# Changing a minibinder against an Actinomycetes SDR family oxidoreductase

The starting design, a 68-residue minibinder, lays its third strand alongside a strand of its target, an SDR family oxidoreductase from Actinomycetes.

Starting design: MKISVREFKNPKREVPIFVLDVDGNGDGMIIMIVVRDIDDDDDDDDDDKKFKAVHPYILKVLLQIAAQ

Target: MSSVQATRPSALNVDYGAAKAAMNNMAKAVSEEYGIHGIRVNTVSPGPTLSDVWTRKGGAAELLSASYRTSTDDVIARIVPETQGLITGRMVHVQEIADTVALLVSPRSGSTTGADFAVNAGFLKEL

Binder Ile31, Ile33, Val35 and Asp37 form backbone hydrogen bonds with target Val44, Asn42, Arg40 and Gly38, respectively. The binder's helix rests against the target between Val94 and Arg108.

Every structure and binding effect here is predicted by computation, not measured. Each mutant is built from, and compared with, the best binder so far, called the reference.

## M29I, I33V, V35Q, A67Y

Is predicted binding up, down or flat after M29I, I33V, V35Q and A67Y? Down. No reliable pose emerges. Shortening binder Ile33 and making Val35 polar may weaken their packing against target Val101, Leu104 and Val105, though no change is isolated.

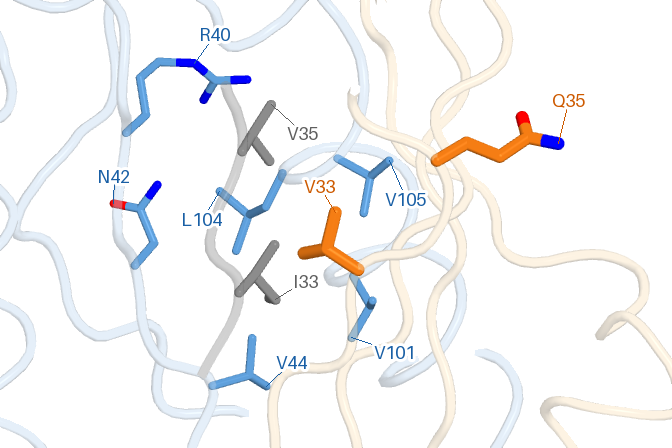
I33V and V35Q overlaid on the reference pose, old side chains gray and new orange, with target Arg40, Val101 and Val105 in blue. The close-ups each come from a single predicted structure, whose polar contacts are dashed; the text follows the consensus of the predictions, so the two can differ.

## R13Q, D23I, I30P

Is predicted binding gained or reduced with R13Q, D23I and I30P? Reduced. The binder's placement becomes uncertain. In the reference, its Ile30 lies against target Tyr16, Lys20 and Met23; proline, lacking a backbone NH, plausibly distorts the pairing strand.

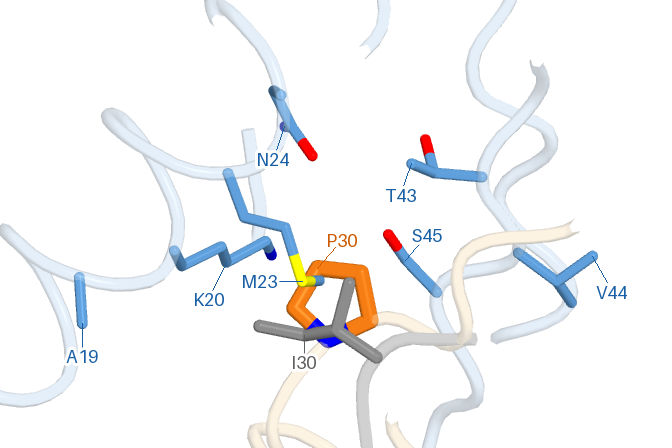
I30P near target Lys20 and Met23.

## N25S, V35E, F51V, H55D

Is modelled binding tighter or looser after N25S, V35E, F51V and H55D? Looser, with no dependable pose. Glutamate may suit target Val105 poorly, and replacing binder Phe51 and His55 probably sacrifices packing around target Ala102.

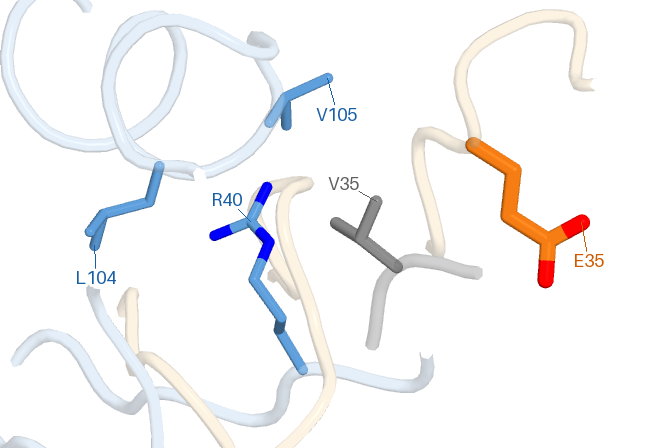
V35E overlaid on the reference pose, near target Arg40 and Val105.

## V15A, L63F, Q68Y

Up, down or flat: computed binding after V15A, L63F and Q68Y? Flat. Binder Ala15 still reaches target Val105, while Phe63 loses leucine's contact with target Val94, suggesting that contact matters little.

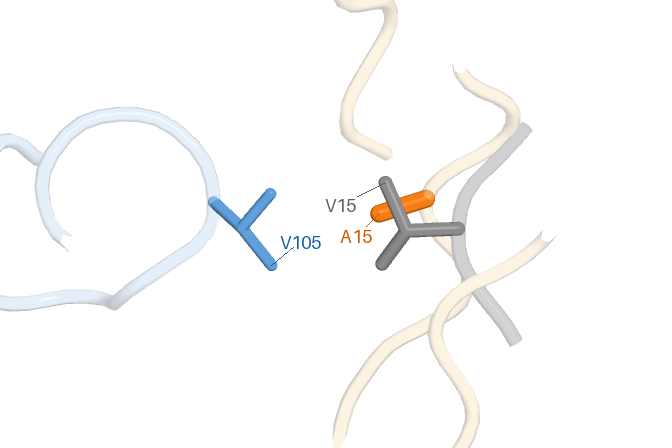
V15A beside target Val105.

## D27S, I31L, V54A

Is expected binding gained or reduced with D27S, I31L and V54A? Gained, and this mutant becomes the reference. Binder Leu31 keeps the backbone bond and adds nonpolar packing against target Pro46. Position 54 trades a glancing contact with target Ala102 for packing against target Tyr34, hinting that the helix has moved. Any of the three changes could contribute.

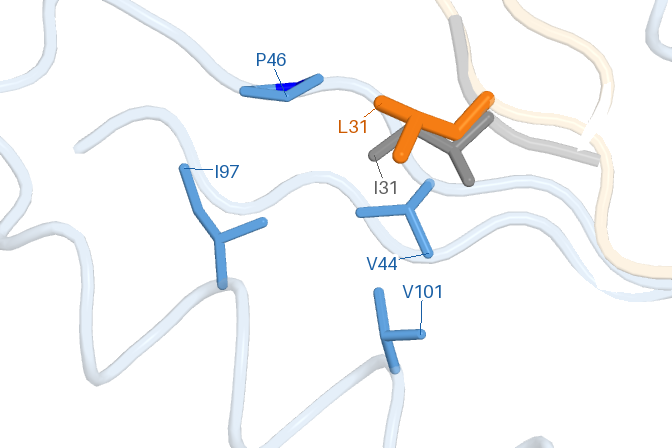
I31L near target Val44 and Pro46.

## G28E, L31Y, D46E

Tighter or looser predicted binding after G28E, L31Y and D46E? Tighter, so all three carry forward. Binder Glu28 rests on target Tyr16, which glycine only grazes, and the Tyr31 ring covers target Val44 as well as Pro46. Binder Asp47 also gains a hydrogen bond to target His37. The benefit may be shared.

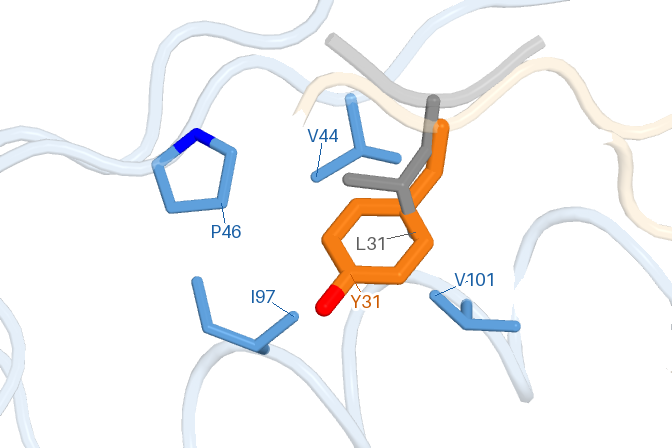
L31Y near target Val44 and Pro46.

## M29W, K50T

Does modelled binding go up, go down or stay flat after M29W and K50T? It goes far down, leaving no trustworthy pose. Threonine may be too short to replace binder Lys50 against target Tyr34 and His37, or tryptophan too bulky near target Pro46.

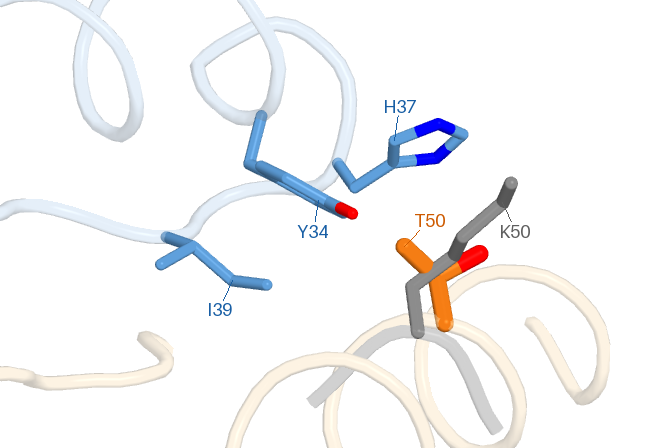
K50T near target Tyr34 and His37.

## D23A, D37Q, A53E

Is computed binding gained or reduced with D23A, D37Q and A53E? Neither; it's about unchanged, and the reference stays. Binder Gln37 keeps its backbone bond and replaces aspartate's salt bridge to target Arg40 with a hydrogen bond, so the charge seems dispensable.

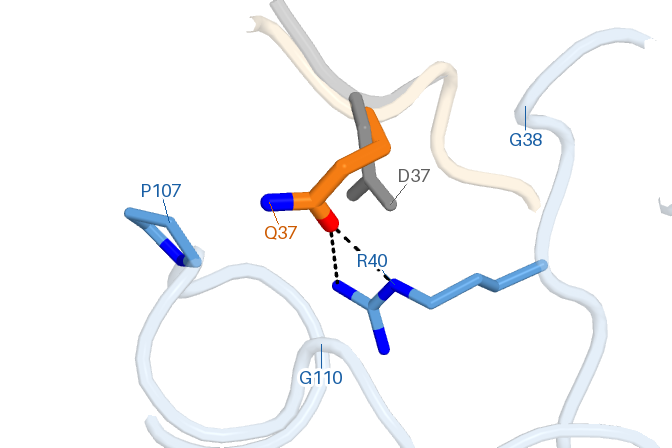
D37Q near target Gly38 and Arg40.

## V15K, L20K, E28G

Is binding predicted to be tighter or looser after V15K, L20K and E28G? Far looser, with no settled placement. Lysines replace the binder's nonpolar contacts with target Val105 and Met23, where burying charge is probably costly. Glycine also removes the side chain resting on target Tyr16.

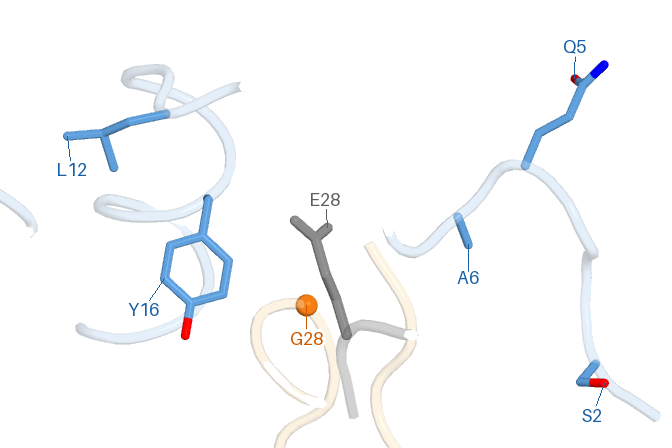
E28G near target Leu12 and Tyr16.

## F8H, M29S, Y31W

Up, down or flat: expected binding after F8H, M29S and Y31W? Flat. Binder Trp31 trades packing against target Val44 for Ile97 and Val101. Binder His8 retains the contact with target Val105, and position 29 stays peripheral. The larger ring brings no evident advantage.

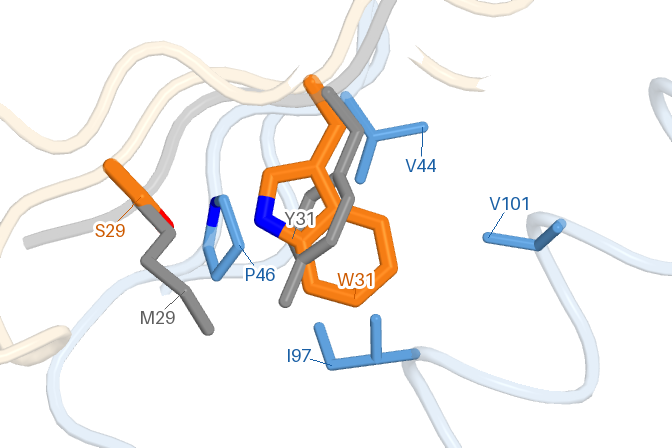
Y31W and M29S with target Val44, Pro46 and Ile97.

## F51L, I58W

Is modelled binding gained or reduced with F51L and I58W? Reduced. The reference's helix now lies away from its starting site, with its Ile58 against target Met26 and Val30. Tryptophan meets target Val30 and Tyr34 instead, and binder Lys50 loses that tyrosine, suggesting crowding. Binder Leu51 keeps phenylalanine's contact with target Ile39 but could also contribute.

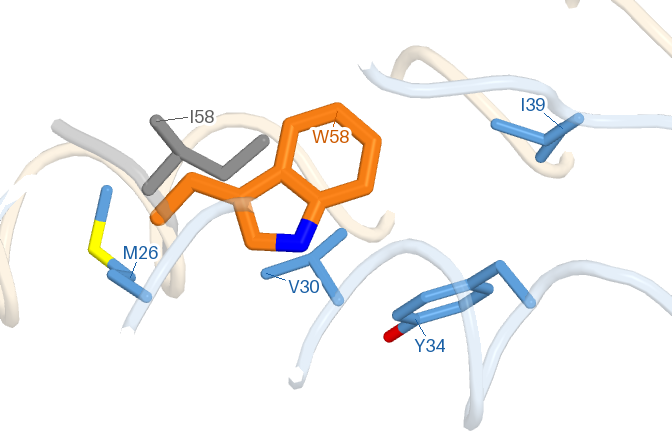
I58W near target Met26, Val30 and Tyr34.

## E28A, M32E, D37I

Tighter or looser computed binding after E28A, M32E and D37I? Far looser, and no convincing pose remains. Binder Met32 nestles among target Met23, Met26, Ala27, Val41 and Thr43, a largely nonpolar pocket likely to reject glutamate. Isoleucine at 37 also cannot form a salt bridge with target Arg40.

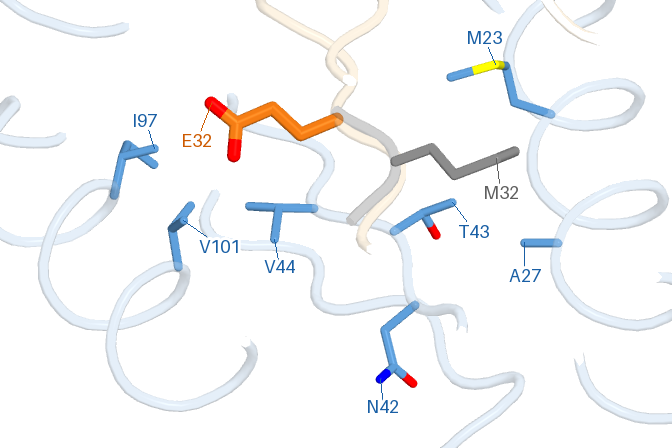
M32E overlaid on the reference pose, near target Met23, Ala27 and Thr43.

## N10E, E28R, M29F

Is predicted binding up, down or flat after N10E, E28R and M29F? Flat. Binder Arg28 leans on target Tyr16 as glutamate does, suggesting packing matters more there than charge. Binder Phe29 only skims the surface, and Glu10 makes no lasting contact.

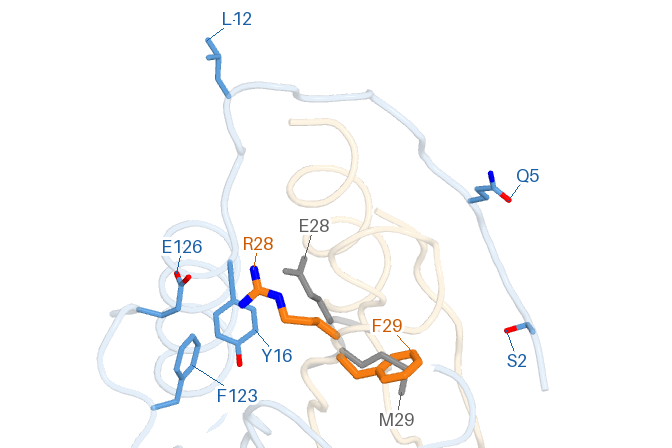
E28R and M29F with target Tyr16 and Phe123.

## L20I, I33N, F51Q

Is expected binding gained or reduced with L20I, I33N and F51Q? Greatly reduced, with the pose unresolved. Binder Ile33 covers target Val44 and Val101, and binder Phe51 covers target Ile39. Polar amides probably serve these greasy surfaces poorly.

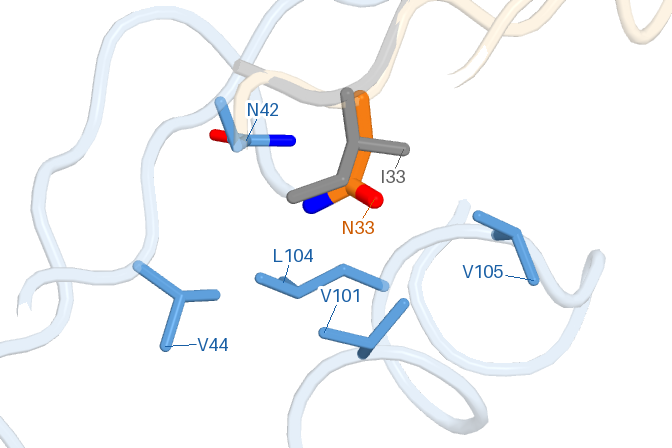
I33N near target Asn42, Val44 and Val101.

## R13Q, D23A, D37Q, A53E

Is modelled binding tighter or looser after R13Q, D23A, D37Q and A53E? Tighter, and all four enter the reference. The last three together made little difference earlier, which points to R13Q, at least in their company. Neither residue at binder position 13 contacts the target steadily here, so contacts don't explain the gain. Relieved repulsion is possible, since binder Arg13 sits near target Arg40 in the starting design.

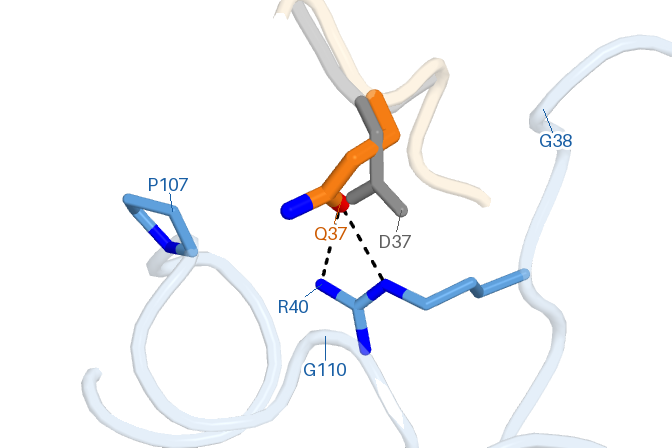
D37Q with target Gly38, Arg40 and Pro107.

## Y31I, P56D

Up, down or flat: computed binding after Y31I and P56D? Up, and both are kept. Binder Ile31 holds target Val44 but gives up Pro46, while binder Val35, Arg36 and Glu53 gain packing against target Val105, Ile39 and Tyr34, respectively. Binder position 56 has no steady contact, though removing proline may stabilize its helix.

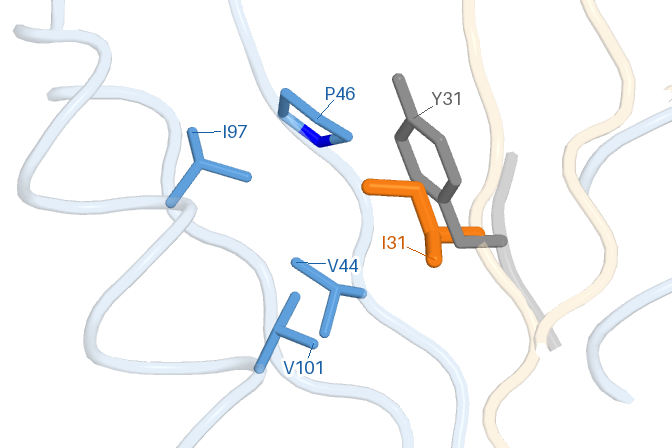
Y31I near target Val44 and Pro46.

## D47I, E53R, Q64E

Is predicted binding gained or reduced with D47I, E53R and Q64E? Reduced. Binder Asp47 and Glu53 hydrogen-bond to target His37 and Tyr34, whereas their replacements merely brush those rings. Losing these bonds is the likely cost.

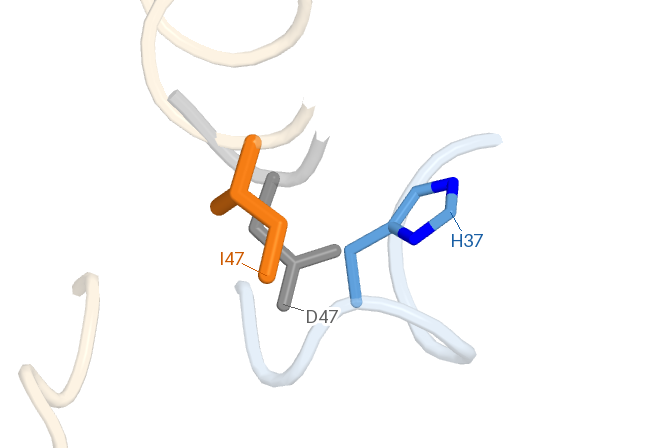
D47I beside target His37.

## M29L, I31Y, I33V

Tighter or looser expected binding after M29L, I31Y and I33V? Neither, really. Binder Tyr31 adds contacts with target Pro46 and Ile97, while the shorter Val33 lets go of target Val44 and Leu104. The effects may cancel.

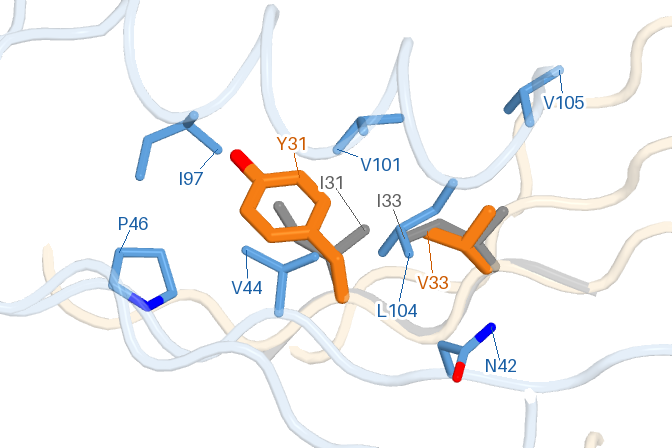
I33V and I31Y with target Val44, Ile97 and Leu104.

## I31Y, V35S

Is modelled binding up, down or flat after I31Y and V35S? Down. Binder Tyr31 again reaches target Pro46 and Ile97. Binder Ser35 gains a hydrogen bond to the backbone of target Leu104 but loses valine's packing against target Val105, probably a poor trade, though serine is not tested alone.

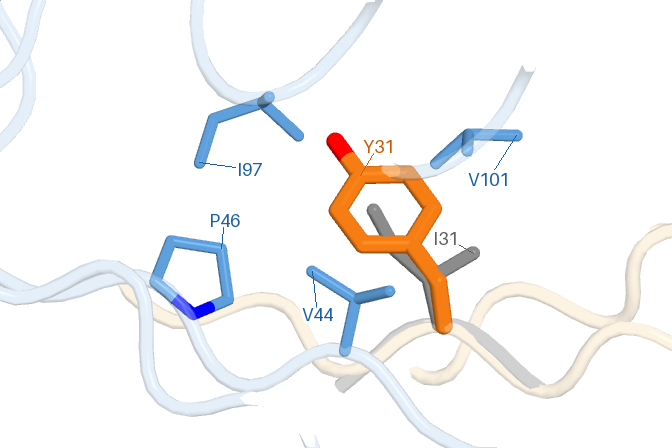
I31Y near target Val44, Pro46 and Ile97.

## What this target wants from a binder

The best design is the reference left by Y31I and P56D, confidently placed and predicted to bind far better than the start. It carries R13Q, D23A, D27S, G28E, D37Q, D46E, A53E, V54A and P56D.

Final design: MKISVREFKNPKQEVPIFVLDVAGNGSEMIIMIVVRQIDDDDDDDEDDKKFKEAHDYILKVLLQIAAQ

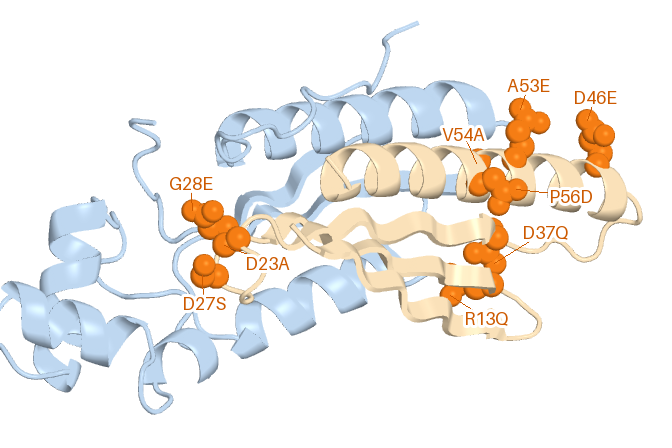
The final complex, target pale blue and binder pale orange, with side chains that differ from the start as orange spheres.

The predictions favor an unbroken binder strand whose positions 31, 33, 35 and 37 pair with the target's backbone. Nonpolar side chains appear to anchor it: binder Ile30 and Met32 around target Met23, and binder Ile33 and Val35 against target Val101, Leu104 and Val105. Binder position 31 accepts aliphatic or aromatic residues, 28 either charge, and 37 aspartate or glutamine. Glutamine is favored over arginine at 13, alongside its companion changes.

Along the binder's helix, the predictions favor hydrogen-bond acceptors at 47 and 53 for target His37 and Tyr34, with Lys50 and a small Ala54 packed nearby. Binder Phe51 and Ile58 supply nonpolar contact with target Ile39, Met26 and Val30.

They disfavor proline in the pairing strand, charged or polar residues at binder positions 32, 33 and 35, lysines at 15 and 20, and extra bulk at 58. Each warning is inferred from changes made in groups.